Varying an antibody Fv against a DjlA co-chaperone domain protein

The target is a co-chaperone DjlA N-terminal domain-containing protein from Myxococcota.

Target sequence: MADSQFLTVIRIWAAMAWADGVLAEAEASALRRLISGAQLDEAEAEKARSFLESRTELGDDGLAEMSPDAKQGIYKAACRMAALDREVAQSERTMLVKLRDALGLSLDSAREIEAGVPGVTVS

Starting Fv, with VH and VL each numbered sequentially: VH: QVQLVQSGAEVKKPGSSVKVSCKASGYILDDDFIHWVRQAPGQGLEWMGEILPFVHITDYNQRFKGRVTITADESTSTAYMELSSLRSEDTAVYYCARLISSEEFEDSIWGQGTLVTVSS VL: DIVMTQTPLSLSVTPGQPASISCRSSQSLLASDGYSRLHWYLQKPGQSPQLLIYEASNRASGVPDRFSGSGSGTDFTLKISRVEAEDVGVYYCMQSYKRPLTFGQGTKLEIK

Folding the sequences together gives this model.
Amino acid sequence: MADSQFLTVIRIWAAMAWADGVLAEAEASALRRLISGAQLDEAEAEKARSFLESRTELGDDGLAEMSPDAKQGIYKAACRMAALDREVAQSERTMLVKLRDALGLSLDSAREIEAGVPGVTVS
Amino acid sequence: QVQLVQSGAEVKKPGSSVKVSCKASGYILDDDFIHWVRQAPGQGLEWMGEILPFVHITDYNQRFKGRVTITADESTSTAYMELSSLRSEDTAVYYCARLISSEEFEDSIWGQGTLVTVSS
Amino acid sequence: DIVMTQTPLSLSVTPGQPASISCRSSQSLLASDGYSRLHWYLQKPGQSPQLLIYEASNRASGVPDRFSGSGSGTDFTLKISRVEAEDVGVYYCMQSYKRPLTFGQGTKLEIK
């Protein structure tokens, strides 16, 4: 069975949170909140909880099936997570570029989203 | 503190549609699931569906067979539920809510409810 | 769909006496993290529902300690150790284990 849309969102968020190999408490808390609200079945819930324990790969599973609005929203959420502790590491910037490309966002769209999120700078 | 404030009561004819709004005040709507639950007069609670607003991803109770559409507008912190092809049995109070709670997160908040009356 | 069955459907209690409400699910609500995805709500007359107990046994903020929840898996109980006038209303259990989310039929609590 293909991963649910909620698990896909959680995986992407986790990959961003682990971008520098460290899961900061602010990022872990946001991820736990999303997992708690998603009401995943047991197999997916176990998979999602493992994202809190170890580095999570971005991958491209499920990205093509997302609507344009979902793709923009995911990128915005990733930018907000990267800026949660007021520090955006270079590894997080690199991961945001990878995510932008994997989602197929135009540079203009990505820049508009980044402008709406305080503290994020992607080059 | 966080509140969910819904639009006012509506009277509708069978076959029409209704769109109920749910505005979040005191927090950002786009981080959390918003659920819709209805209650027919003298009856229990029935879950209609949910949205994760920042990604516009929804899930619906299949009992409504595509008659329900849930949307969100992050710029106004407002979620919407639209129910189409209304029937008299759709007469109910419609609630939006942050419904799910856990040890990590116990923030269950309900809107005040919107009475929708469907009559000829 | 997970069917949630509450008993009794109606309860009339003398003030100061205990009350007990049962909720049974058609399948286990126990998640692998050890918590059951079962929640209790109270709907007072003319009000929206409000959370009382989450994950079977945890009292929500501001809920008096005369309310307690117990149970795991398929069988759950809400207890009120000493019923007060303000406790009147309809009590609902709800499961968040599997979509669609489902509620019990409700238990109406009245003061004798």

All structures and binding effects here are model predictions, and experiments might show something different.

What happens when VL Ser32, in CDR-L1, changes to Tyr?

Prediction: Binding is expected to stay about the same, so the starting design remains the incumbent, the best so far. Ser32 hydrogen-bonds to target Glu42, Glu46 and Arg49, whereas Tyr rests against Glu42, Ala45 and Arg49. Elsewhere, VH Asp107 gains a salt bridge to target Arg33, and VL Arg99 loses a hydrogen bond to target Gln39. The gains and losses seem to cancel.

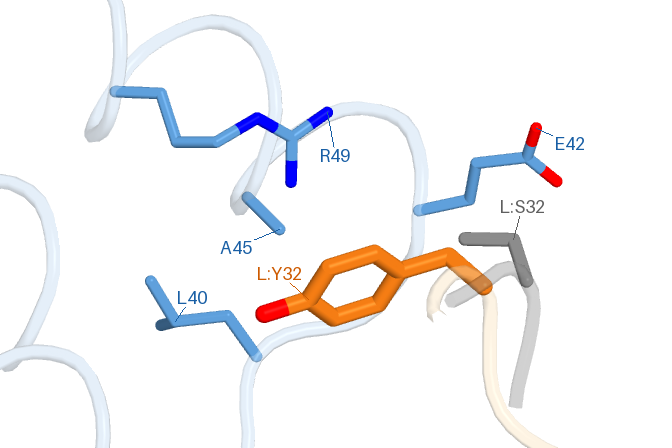
VL Ser32 (gray) to Tyr (orange), with target Leu40, Glu42, Ala45 and Arg49 in blue. The close-ups each come from a single predicted structure, whose polar contacts are dashed; only those that persist from model to model count as bonds in the text.

How does a design fare with two CDR-H2 changes, VH Glu50 to Arg and VH Leu52 to Thr?

Prediction: It roughly matches the incumbent in silico and is not kept. Arg50 exchanges Glu's contact with target Phe6 for hydrogen bonds to the backbone of Ala38 and Gln39. The smaller Thr52 still touches target Phe6 but no longer reaches Leu34. New polar bonds may offset lost packing, though the two effects cannot be separated.

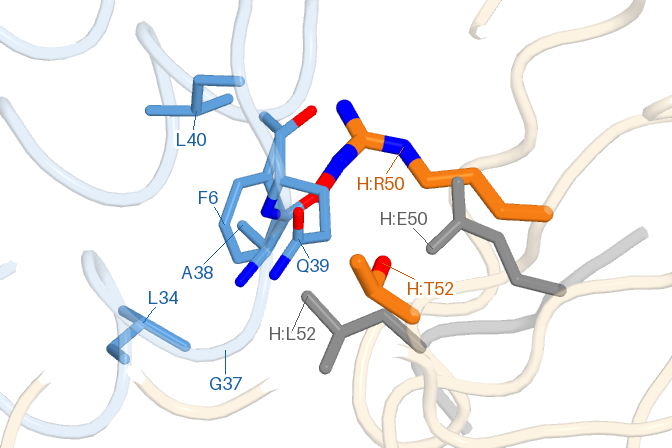
VH Glu50 to Arg and VH Leu52 to Thr, near target Phe6, Leu34, Ala38 and Gln39.

What about VH Leu52 to Phe on its own?

Prediction: This design is expected to be a far weaker binder than the incumbent. Leu52 fits against target Phe6 and Leu34, and with Phe the Fv cannot be placed reliably on the target. A rigid ring may be too bulky here, even among hydrophobic neighbors.

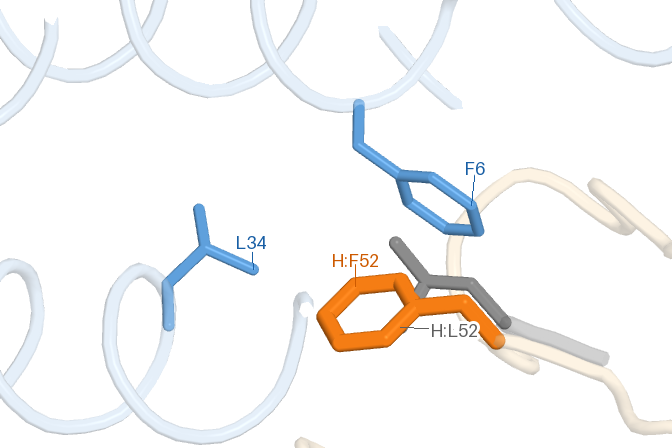
VH Leu52 to Phe, with target Phe6 and Leu34.

Further along CDR-H2, what does VH Val55 to Leu do?

Prediction: It is predicted to destabilize the complex severely. Val55 lies on a target helix at Gly73 and Ile74, where glycine's lack of a side chain allows a close approach. The variant yields no trustworthy structure, but a longer side chain plausibly holds the loop away from this helix.

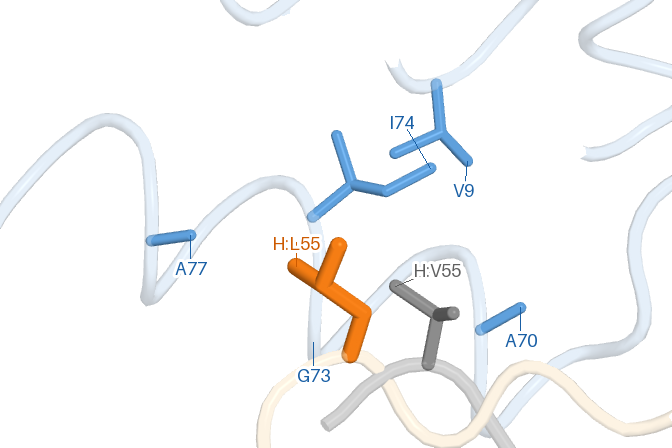
VH Val55 to Leu, with target Val9, Ala70, Gly73, Ile74 and Ala77.

In the same loop, does VH Ile57 to His help or hurt?

Prediction: It is expected to hurt greatly. Ile57 nestles among target Gln5, Phe6 and Ala70, and with His the binding arrangement becomes uncertain. A flat, polar ring is probably a poor substitute for a branched hydrocarbon on this largely nonpolar patch.

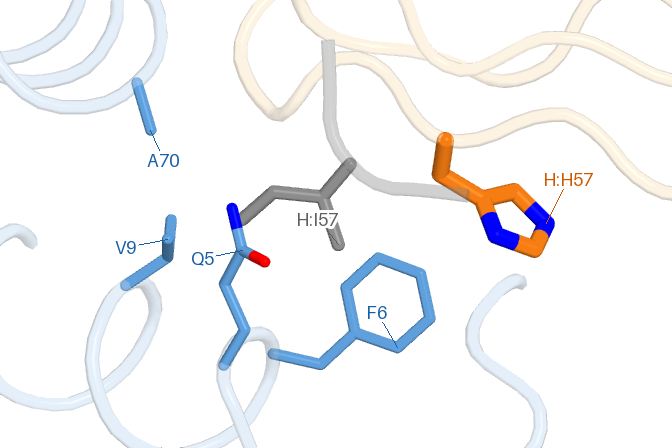
VH Ile57 to His, with target Gln5, Phe6, Val9 and Ala70.

What follows from pairing VH Leu52 to Asn with VL Arg37 to Leu?

Prediction: The pair is predicted to diminish binding sharply. In the incumbent, VL Arg37 of CDR-L1 sits near the like-charged target Arg49, while VH Leu52 covers target Phe6 and Leu34. Placing a polar amide on that hydrophobic surface could outweigh any relief of repulsion. With two changes and no dependable structure, however, neither can be singled out.

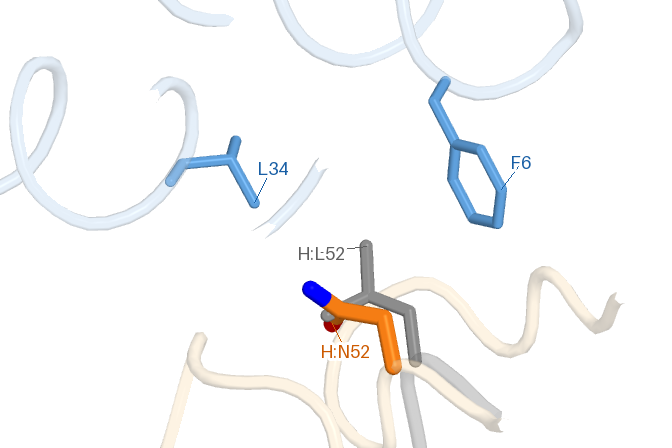
VH Leu52 to Asn, overlaid on the incumbent's complex beside target Phe6 and Leu34.

How does VH His56 to Tyr, in CDR-H2, compare with the incumbent?

Prediction: It underperforms in silico. His56 leans on target Asp69, whereas Tyr contacts and hydrogen-bonds to Lys76. VH Glu74 gains a salt bridge to target Arg80, and VL Arg99 loses its bond to the backbone of target Gln39. Leaving Asp69 may be costly, but the contacts do not clearly explain the decline.

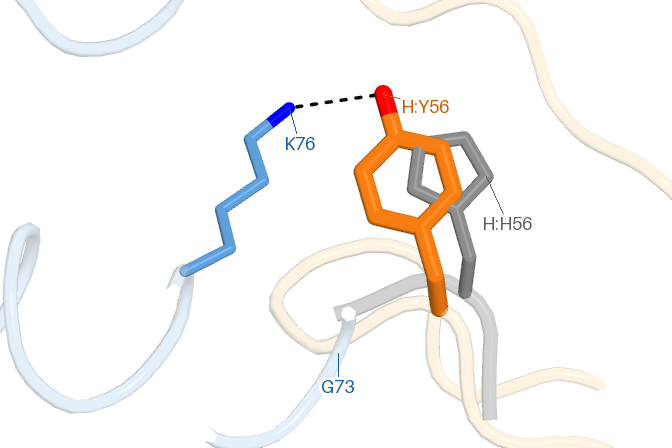
VH His56 to Tyr, with target Gly73 and Lys76.

What if VH Ile57 to Phe comes together with VL Leu30 to Asn?

Prediction: The design is expected to be a much weaker binder, and its placement on the target is unresolved. VL Leu30, in CDR-L1, only grazes target Glu42, while VH Ile57 sits against target Gln5, Phe6 and Ala70. Since His also fares badly at VH 57, the ring is the likelier cause, although the pairing leaves this open.

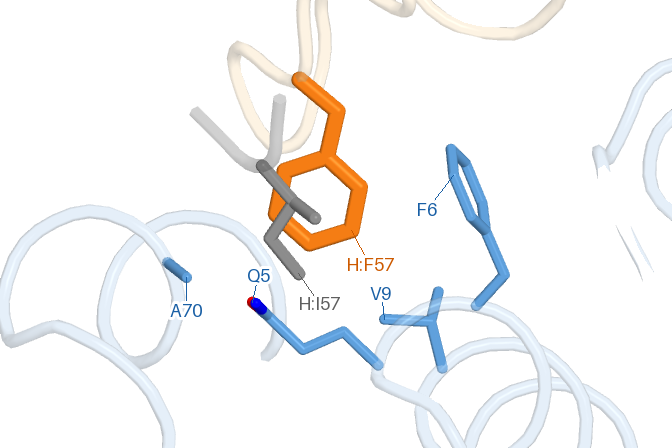
VH Ile57 to Phe, with target Gln5, Phe6, Val9 and Ala70.

What is the effect of VH Phe54 to Val in CDR-H2, combined with VL Tyr35 to Asn in CDR-L1?

Prediction: This design outperforms the incumbent in silico, and both changes carry forward. Phe54 touches target Val9, Trp13 and Ala77, of which Val keeps only Trp13. Meanwhile VH Leu52 reaches target Trp13, and VH His35 meets target Gln39 and hydrogen-bonds to the Gly37 backbone. Hydrogen bonds from VH Thr58 to target Gln5 and from VL Ser32 to target Glu42 are lost. The smaller Val may let its neighbors settle closer. Neither residue at VL 35 has a lasting target contact, but an indirect contribution remains possible.

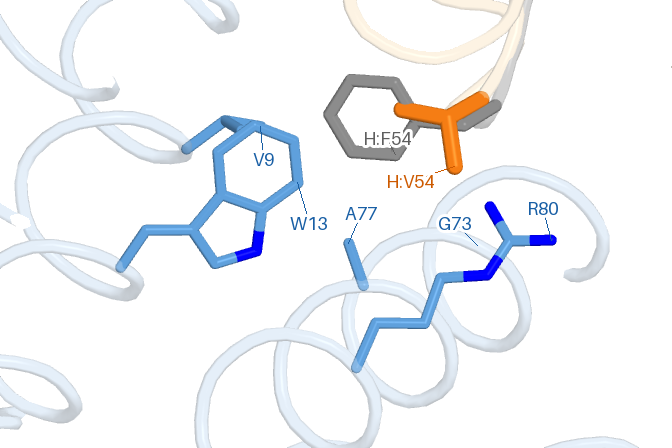
VH Phe54 to Val, with target Val9, Trp13, Gly73, Ala77 and Arg80.

On this new incumbent, what does VH Val55 to Met do?

Prediction: The change is predicted to diminish binding and is dropped. Met retains Val's contacts with target Trp13, Gly73 and Ile74 and adds Val9 and Ala77. Despite other gains, VH His35 loses target Gly37 and Gln39, and VH Leu52 loses target Trp13. As with Leu, extra length here may disturb how the surrounding residues sit.

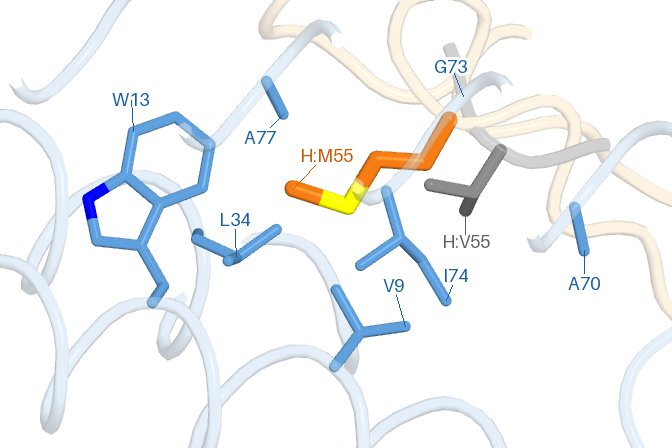
VH Val55 to Met, with target Val9, Trp13, Gly73, Ile74 and Ala77.

How does the complex respond to VH His56 to Arg?

Prediction: Arg is predicted to destabilize it, so His stays. A positive charge might seem suited to target Asp69, yet Arg only brushes the residue that His lies against. The same VH His35 and Leu52 contacts vanish as in the Met55 design. Taken with Tyr, this suggests that the compact His fits better than longer side chains.

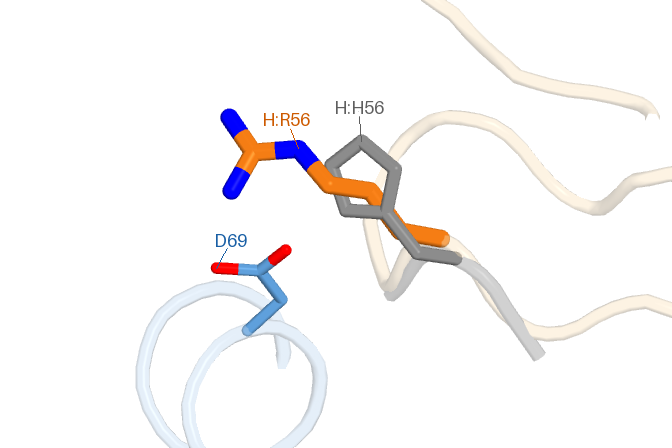
VH His56 to Arg, with target Asp69.

With VH Val54 and VL Asn35 now in place, how does VH Ile57 to His fare?

Prediction: It underperforms the incumbent by a wide margin in silico. Ile57 here contacts target Gln5, Phe6 and Met66, and His again leaves no credible bound arrangement. The same result in both backgrounds points to a local preference for an aliphatic side chain.

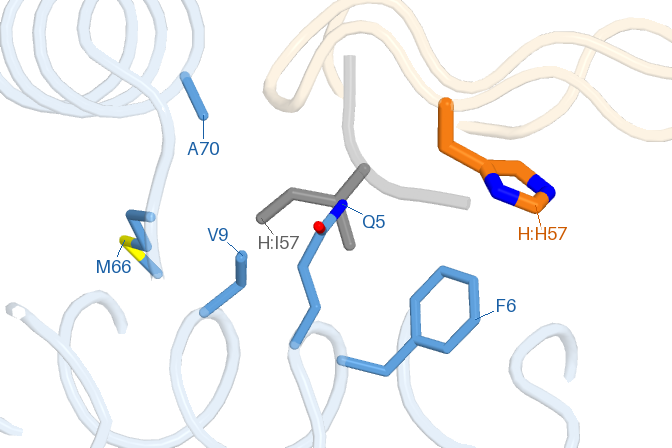
VH Ile57 to His, with target Gln5, Phe6, Val9, Met66 and Ala70.

In CDR-H1, what comes of VH Asp31 to Thr?

Prediction: It is predicted to boost binding, and this design becomes the incumbent. Asp31 hardly engages target Arg33 and Leu34. Thr settles against both, reaches Ala30 and hydrogen-bonds to Arg33. Its methyl and hydroxyl groups probably suit this partly nonpolar helix face better than a carboxylate does, although VH His35 loses its bond to target Gly37.

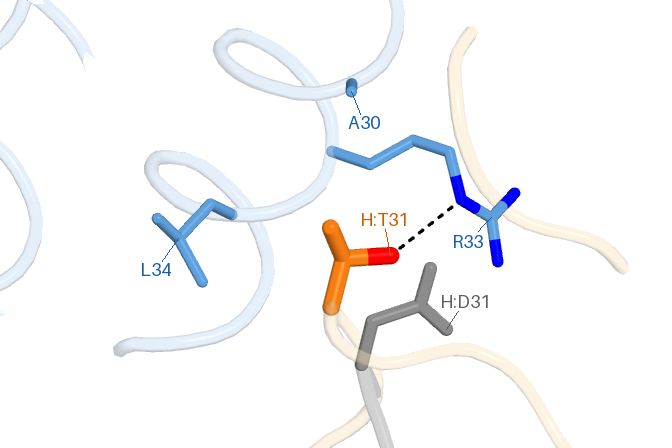
VH Asp31 to Thr, with target Ala30, Arg33 and Leu34.

In CDR-H3, what does VH Ser101 to Phe do?

Prediction: The change is expected to help, and it is kept. Ser101 makes no consistent target contact, whereas Phe lies against target Gln39. The VH Leu99 backbone also hydrogen-bonds to that glutamine, and VH His35 regains its bond to target Gly37. In exchange, VH Ile100 leaves target Gln39 and VH Glu104 loses a hydrogen bond to target Ser29. The ring may give the glutamine a broad surface to rest on while its amide stays available for bonding.

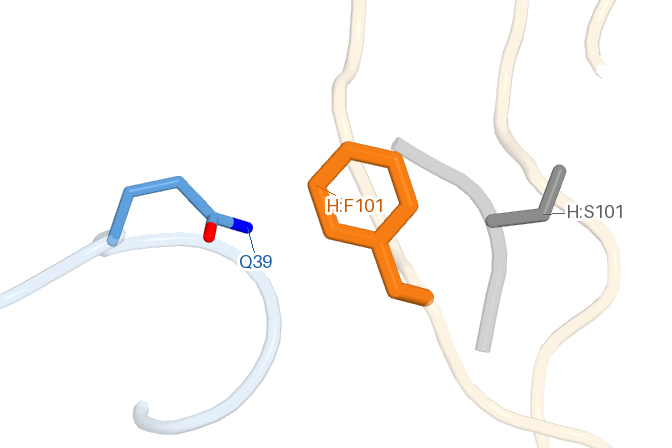
VH Ser101 to Phe, with target Gln39.

The best design overall combines VH Asp31 to Thr, VH Phe54 to Val, VH Ser101 to Phe and VL Tyr35 to Asn. It is expected to be a far stronger binder than the start, and its interface is modelled with confidence.

Final sequence: VH: QVQLVQSGAEVKKPGSSVKVSCKASGYILDTDFIHWVRQAPGQGLEWMGEILPVVHITDYNQRFKGRVTITADESTSTAYMELSSLRSEDTAVYYCARLIFSEEFEDSIWGQGTLVTVSS VL: DIVMTQTPLSLSVTPGQPASISCRSSQSLLASDGNSRLHWYLQKPGQSPQLLIYEASNRASGVPDRFSGSGSGTDFTLKISRVEAEDVGVYYCMQSYKRPLTFGQGTKLEIK

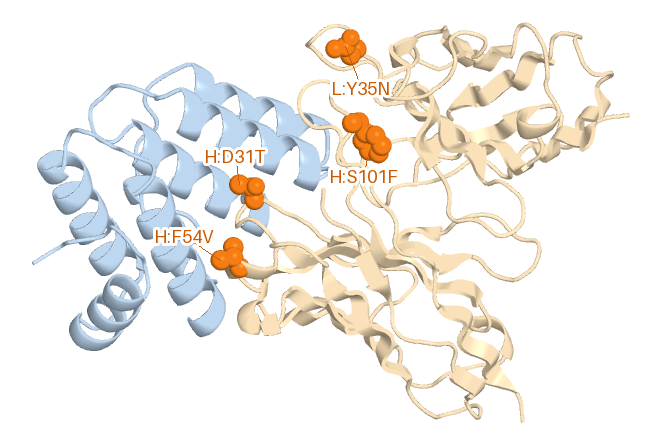
The whole final complex, with the target pale blue, the Fv pale orange and side chains that differ from the start as orange spheres.

Against this target, the predictions favor a closely fitted hydrophobic center. VH Phe33 and Leu52 together cover target Phe6, Trp13 and Leu34, VH Val55 lies over target Gly73 and Ile74, and VH Ile57 meets target Phe6, Met66 and Ala70. Modest aliphatic side chains suit these CDR-H2 sites, with His at VH 56 beside target Asp69. Val at VH 54 fits the pattern, though it is seen only together with VL Asn35.

Around that center, the predictions favor a small, uncharged Thr at VH 31 against target Ala30, Arg33 and Leu34, and an aromatic ring at VH 101 against target Gln39. Salt bridges complete the modelled interface: VH Asp30, Asp32, Glu74, Glu104 and Asp107 face target Arg32, Arg33, Lys76 and Arg80, while VL Arg37 and Arg99 face target Asp41, Glu42 and Glu44. VL 32 accepts either Ser or Tyr.

The predictions argue against rings at VH 52 and 57 and against longer side chains at VH 55 and 56. A side chain that touches more of the target can still lower predicted binding, so each change is best judged together with what its neighbors gain or lose.